A phenylalanine on one helix of the target, an HTH TetR-type domain-containing protein from Actinomycetota, lay between a short polar loop and a patch of hydrophobic side chains edged with acidic ones. A nanobody was modelled against this site. All structures and binding effects described here were computed, and none was measured.

Target sequence: MYVRTKPSPSGGGGSPSPRRSTQAERRARTRNALLESAARGLSRYGYSNLVLEQVAREAGYTRGALYHQFKDKQELALAALQWVLDTWEQEVGRQVEQESDPVAALLTLARAHTVFCRRDIARVAMALRLEFSGQDHPIAHEVEKGYQALTDTCAGFVEAGREAGSIPDGPAARDVALAYVGAVEGTSIALAGHVAQDAALVAAAAAGALGLDPCVTHPSHAAAPKETHS

Starting nanobody, numbered sequentially rather than by an antibody scheme: EVQLVESGGGVVQPGGSLRLSCAASGFTVRDYGMSWVRQAPGKGPEWVSWIFIGSDLTFYADSVKGRFTISRDNSKNTLYLQMNSLRPEDTALYYCATDFRIFGRFRSSSQGTLVTVSS

A model of the two together, with the target as the first chain:
Amino acid sequence: MYVRTKPSPSGGGGSPSPRRSTQAERRARTRNALLESAARGLSRYGYSNLVLEQVAREAGYTRGALYHQFKDKQELALAALQWVLDTWEQEVGRQVEQESDPVAALLTLARAHTVFCRRDIARVAMALRLEFSGQDHPIAHEVEKGYQALTDTCAGFVEAGREAGSIPDGPAARDVALAYVGAVEGTSIALAGHVAQDAALVAAAAAGALGLDPCVTHPSHAAAPKETHS
Amino acid sequence: EVQLVESGGGVVQPGGSLRLSCAASGFTVRDYGMSWVRQAPGKGPEWVSWIFIGSDLTFYADSVKGRFTISRDNSKNTLYLQMNSLRPEDTALYYCATDFRIFGRFRSSSQGTLVTVSS
């Protein structure tokens, strides 16, 4: 808490009423609980197998409470996707925005995304992308819009890194960004369940896609000159 | 409280120039990455430009590269967008923001400043 300093004004008027929840605050708490439960369900079962009664029950609410907030499964899934993207911004994006260097931003994104992927709510976008691939559907549109935004941002970081001299010249920045996103996502999937190594290895794969030496110096590359006997 | 106030918009002919300003209060612009976002009539928000925290490195949407320049003046606590070679499709309400959002949603935390490019 940042308020260790100045006390409240002496004539400060009415005390706040933090112990009283408004209807809006209760509705928001219910909504967030339902969205988190939906995100877990989408991550585990996908869209087609998502059961709204189960989502409500696992969140601690009734089916009626869920339908008070969401018209149907599609509306719930779109809201859950947005909720997960907002959560990602808070847990990953906030770290990225603190970096003053494009390479640091890209490597921080890779590591923080991998940590985010350990959560049971983290696979919503991937699950929806795979299920709705090739369909003219609102869910497909929103998912692809997200991947497009990520790629565009990463391409901008590559360009800034090239301008700063910290990322080598090479293929079009957008192609490098596509390879980088693929390396981060693909390596995270391949390392699912290997928590001790995942973030470091994803960062190394990301560095490779950017044309950089992997972040971690590994002795195995330097071992070849030793004598083979002894 | 963090506040951002945009200004400098107006009506300009194609090929013209404008400089937008974003005056900040409640925080120091040097300490944050900052962006410009625009929203054309009937369209969703479109990210325009970003300036990195501390380093003054920048990047731009493809639609504005070479024509727009983001900058900041730390002594005035102000972010700028210099817009040159303006086109009718640049007509939009322009906003500045202190946060970085990859997965953009329209946000109306400020009034913005309107730019209209027309003959």

That phenylalanine, target F157, met binder F52, F59 and F100, while binder I102 and F103 covered the patch around target W88 and L150. Each step placed substitutions in the best binder so far, called the reference.

Step 1 was F52L+F103W. F52 had rested against target S100, P102, F157 and A160, and F103 against target L85, W88, E89, G146 and L150. According to the structural model, the pair greatly decreased binding, and it was dropped. The variant could not be placed reliably. Either side chain may have fitted poorly, one being smaller and the other larger than before.

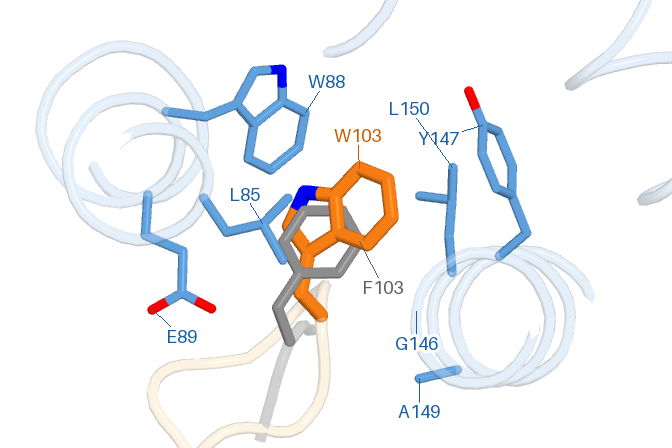
F103W beside target L85, W88, E89 and L150, with the old side chain gray, the new one orange and target residues blue. Only one of the repeated predictions is pictured each time, with dashes for its possible hydrogen bonds; the text goes by what most predictions agree on, which may be fewer bonds.

Step 2 was I53Y+R105T. I53 had touched target E99 and S100, and R105 had formed a salt bridge with target D86. Introduced into the binder, the pair severely compromised predicted affinity and was discarded. No dependable pose emerged, so the bulky ring and the lost charge both remained possible causes.

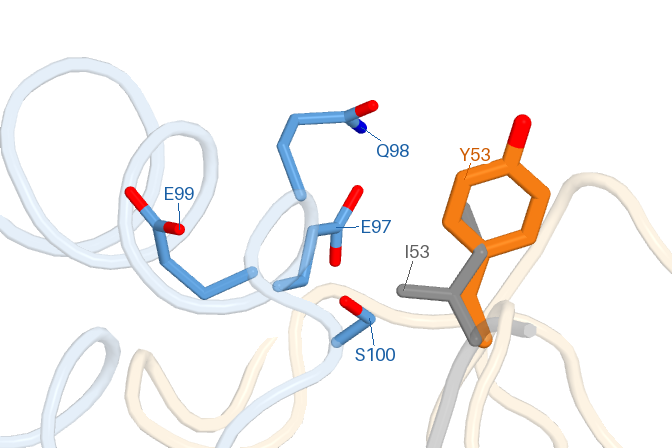
I53Y laid onto the earlier pose, near target E97, Q98, E99 and S100.

Step 3, F52M, replaced only the ring lying between target P102 and F157. The computed affinity trailed far behind that of the reference, so F52 stayed. The model found no convincing placement, suggesting that a flexible thioether could not stand in for the rigid ring in this setting.

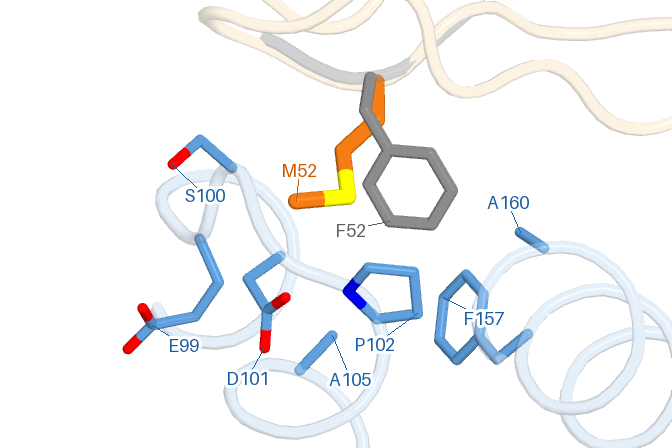
F52M laid onto the earlier pose, among target S100, P102, F157 and A160.

Step 4, I53R, changed the isoleucine beside target E99 and S100. The predicted verdict was improved binding, and the variant became the reference. R53 lay along target Q98 and S100 and hydrogen-bonded to the Q98 backbone, while the pose shifted and binder F52 reached target D101. A long, positive hydrogen-bond donor probably suited this acidic stretch better than a branched hydrocarbon.

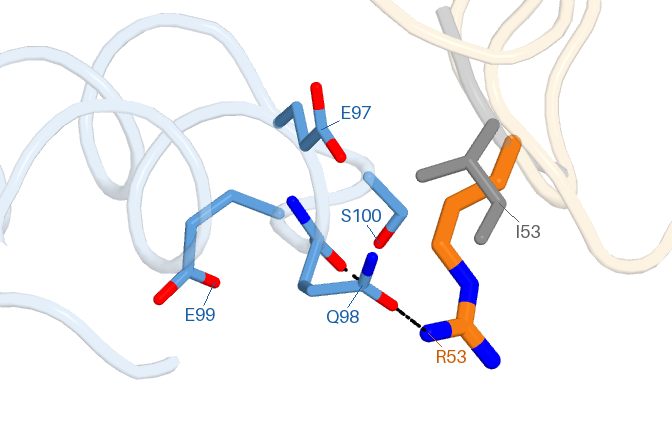
I53R beside target E97, Q98, E99 and S100.

Step 5, G54N, added a side chain where glycine had made no lasting target contact. Afterward, the binder showed a large loss in predicted affinity, and G54 was retained. The pose was uncertain, leaving no contacts to explain the loss, although glycine can allow backbone shapes that other residues resist.

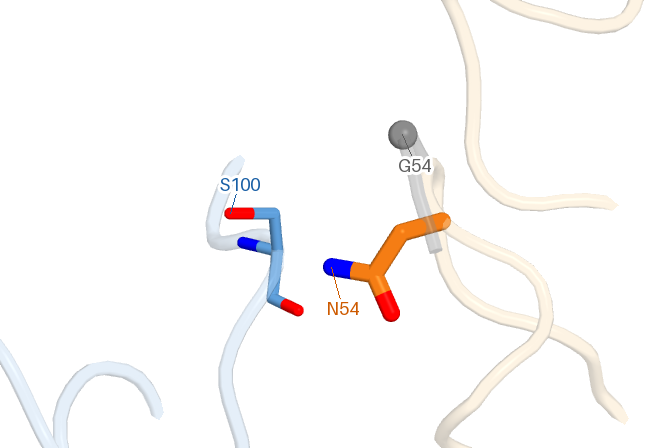
G54N laid onto the earlier pose, near target S100.

Step 6 tried F52M with R53 present and F52 touching target S100, D101, P102 and F157. In the model, it sharply decreased binding and was set aside. Again no trustworthy pose formed, so the neighboring arginine apparently did not compensate for the missing ring.

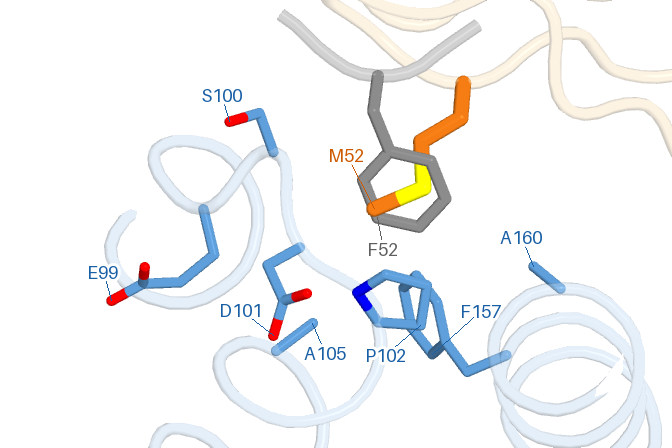
F52M among target S100, D101, P102 and F157.

Step 7 was R53N+F59S+F100K. R53 had bonded to the target Q98 backbone, F59 had covered target G156 and F157, and F100 had met target T153 while making a backbone hydrogen bond to target E97. The combination gave a badly compromised computed affinity and was rejected. Its placement was unresolved. Exchanging two aromatic rings for polar groups plausibly cost hydrophobic burial, but no substitution was isolated.

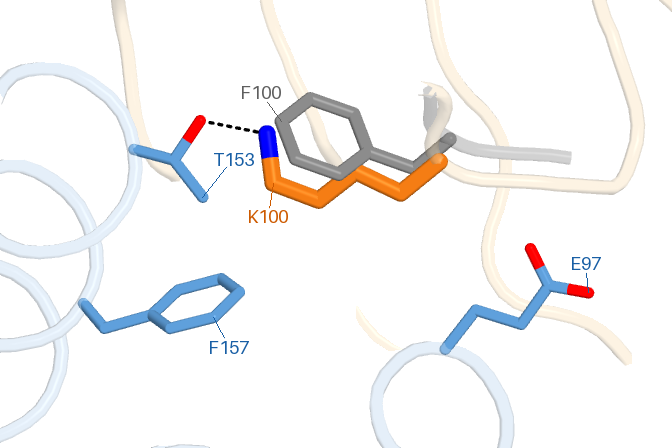
F100K near target E97, T153 and F157.

Step 8 was Y32S+G33F+R105E. None of the old residues held a steady target contact in the reference, including R105, whose initial salt bridge had lapsed. The predicted affinity exceeded that of the reference, and all three were carried forward. F33 met target F157 and binder F100 gained target G93, while S32 and E105 made no lasting contact. Added aromatic packing was a plausible reason, though the gain belonged to the set.

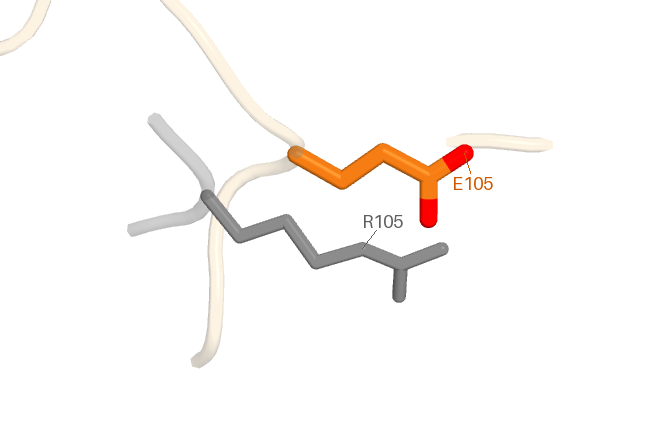
R105E, with no target residue close enough to be drawn.

Step 9, R53D, reversed the charge of a residue that had hydrogen-bonded to target Q98 and lain along target E99 and S100. The modelled verdict was much worsened binding, so R53 remained. D53 only grazed target S100. Aspartate was probably too short, and its charge ill suited to the nearby glutamates.

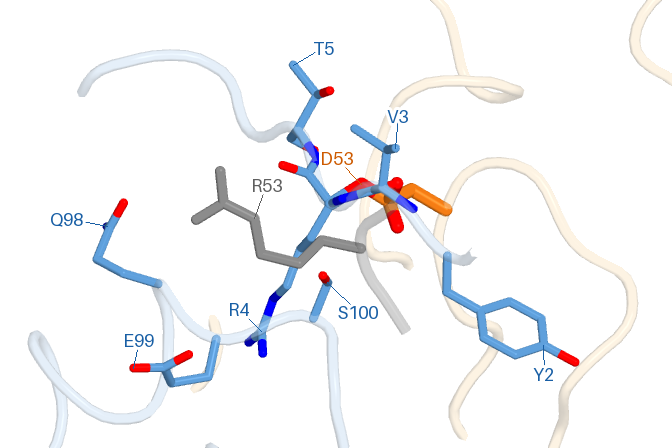
R53D with target Q98, E99 and S100 and the target segment from Y2 to T5.

Step 10, F59Y, added a hydroxyl to the ring over target G156. The binder then showed a loss in predicted affinity, and F59 was kept. Y59 still touched G156, as binder W50 now did, and binder R101 and R107 reached target Y2 and T5, respectively. These contacts did not explain the loss.

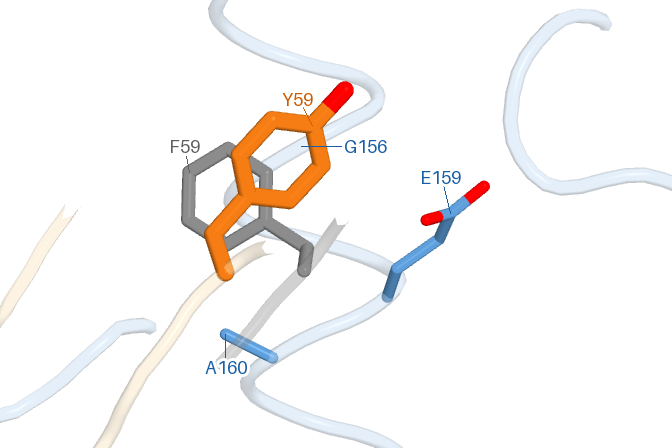
F59Y beside target G156, E159 and A160.

Step 11, R53N, put a neutral amide in place of the arginine spanning target Q98 to S100. According to the model, this greatly decreased binding, and the reference stood. N53 touched only target S100, although binder W50 gained target G156. Since a neutral residue also fared badly, repulsion alone seemed insufficient to explain this position, and reach or positive charge probably mattered.

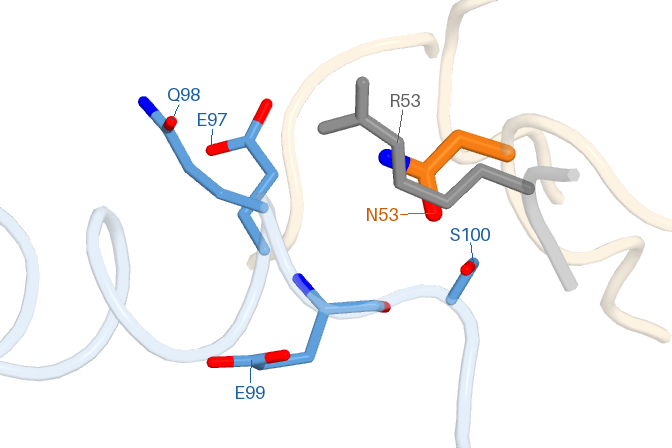
R53N beside target E97, Q98, E99 and S100.

Step 12, S55W, enlarged a serine that had just brushed target S100. Once introduced, it compromised predicted affinity and was not kept. W55 spread over target S100, D101 and P102, and binder F59 gained target A160, but the pose shifted and binder R53 lost target Q98 and E99, hydrogen bond included. The indole seemed to displace more useful contacts than it made.

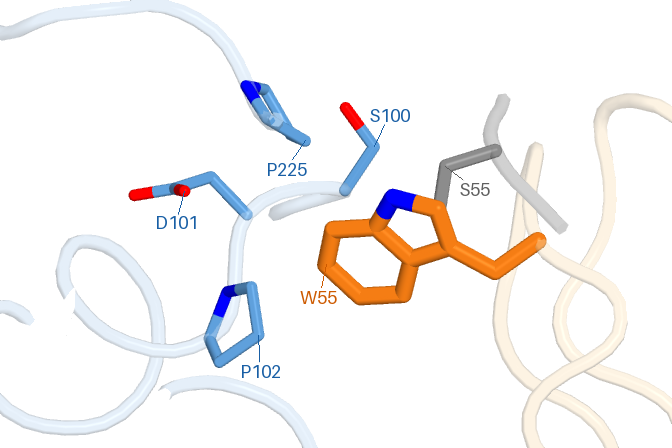
S55W with target S100, D101, P102 and P225.

Step 13 was F52L+R53Y+F103Y. F52 had bridged the target loop and F157, R53 had bonded to target Q98, and F103 had occupied the patch around target W88. The computed affinity fell far short of the reference, which was retained. With no credible pose, the loss could not be divided among these three well-engaged positions.

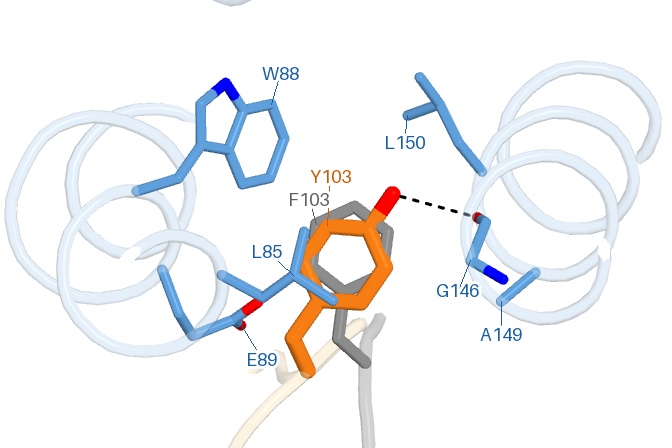
F103Y among target L85, W88, E89, G146 and L150.

Step 14, L57S, shortened a leucine that had touched target P102 and A164. Binding was predicted to improve, and this variant became the reference. S57 kept P102 and gave up A164. The contacts offered no clear reason, though a small polar residue may have sat more comfortably at the rim of the site.

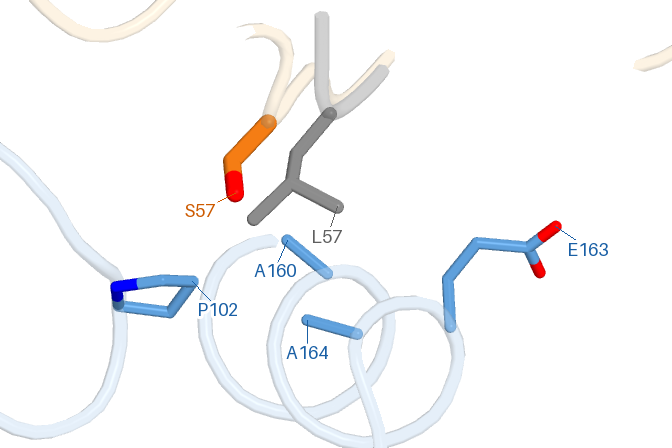
L57S near target P102, A160, E163 and A164.

Step 15 was F59N+R101N. F59 had lain across target G156, F157 and A160, and R101 had formed a salt bridge with target D86. After these substitutions, the binder showed a steep loss in modelled affinity, and neither was adopted. No reliable complex was obtained. Lost ring packing, lost charge pairing or both could have been responsible.

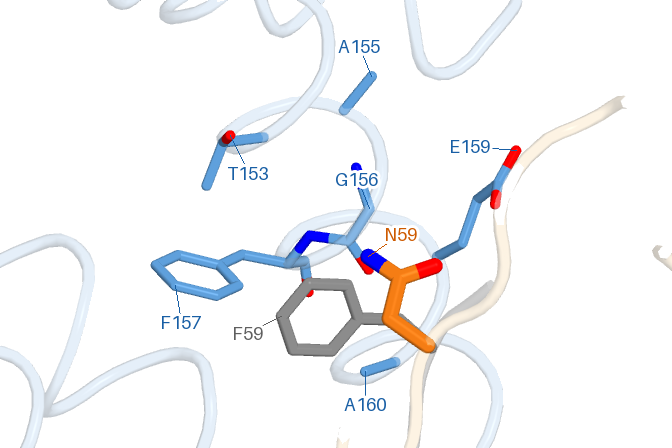
F59N laid onto the earlier pose, near target G156, F157, E159 and A160.

Step 16 was F52M+G54Q. F52 had contacted target S100, D101, P102, A105 and F157, whereas G54 had no steady partner. The structural model indicated increased binding, and both entered the reference. M52 kept those contacts except A105 and added target E99, while Q54 skimmed target S100. Binder W50 gained target G156, and binder F59 lost target F157.

Because F52M alone and G54N had each fared badly, context probably mattered. The two new residues may have accommodated each other, or the substitutions from steps 8 and 14 may have changed what this binder loop tolerated.

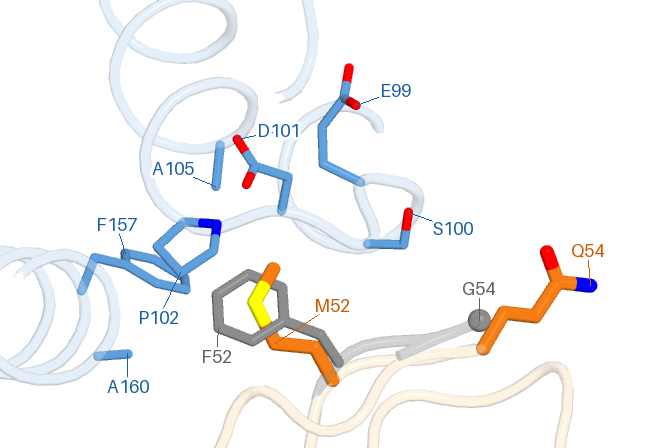
F52M+G54Q with target E99, S100, D101, P102 and F157.

Step 17 was R53N+F100L+I102L. R53 had engaged target Q98 and S100, and F100 had touched target G93, V96, E97, T153 and F157. I102 had met target W88, L150 and T153, with a backbone hydrogen bond to target E89. Together the substitutions severely compromised predicted affinity and were rejected.

N53 bonded to the backbones of target E97 and Q98, and L100 made a backbone bond to E97. However, L100 lost T153 and F157, and L102 lost the E89 bond. Binder F33 gained target E97 and F157, but binder M52, S55 and S57 lost contacts with the target loop, and binder D99 approached the like-charged target E89. R53N had been harmful alone, so the leucines' share was unclear.

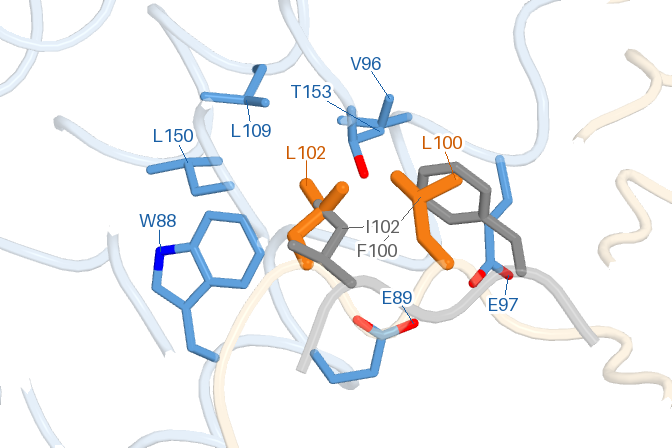
F100L+I102L among target W88, E89, V96, E97, L150 and T153.

The best design overall came from step 16 and was predicted to bind far better than the start. It carried Y32S+G33F+F52M+I53R+G54Q+L57S+R105E.

Final sequence: EVQLVESGGGVVQPGGSLRLSCAASGFTVRDSFMSWVRQAPGKGPEWVSWIMRQSDSTFYADSVKGRFTISRDNSKNTLYLQMNSLRPEDTALYYCATDFRIFGEFRSSSQGTLVTVSS

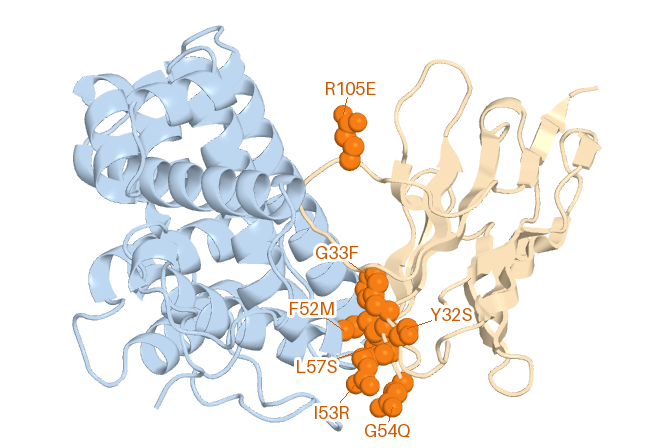
The whole final complex, with the target pale blue, the binder pale orange and side chains that differ from the start as orange spheres.

The predictions favored a hydrophobic core, with binder I102 and F103 against target W88 and L150 and making backbone hydrogen bonds to target E89, and binder F100 reaching from target V96 to F157. These three were only changed in combinations, so their individual needs remained uncertain. Binder W50 and F59 covered the helix around target G156, with phenylalanine preferred to tyrosine at 59, and binder K65 paired with target E159.

Along the target loop, the predictions favored a long, positive arginine at binder position 53, small serines at 55 and 57, and a sizable hydrophobic residue at 52. Methionine served there only alongside Q54 in the later background, and F33 was favored only as tested with S32 and E105. The models argued against short polar or acidic residues at 53, bulk at 55, and replacing several contacting side chains at once.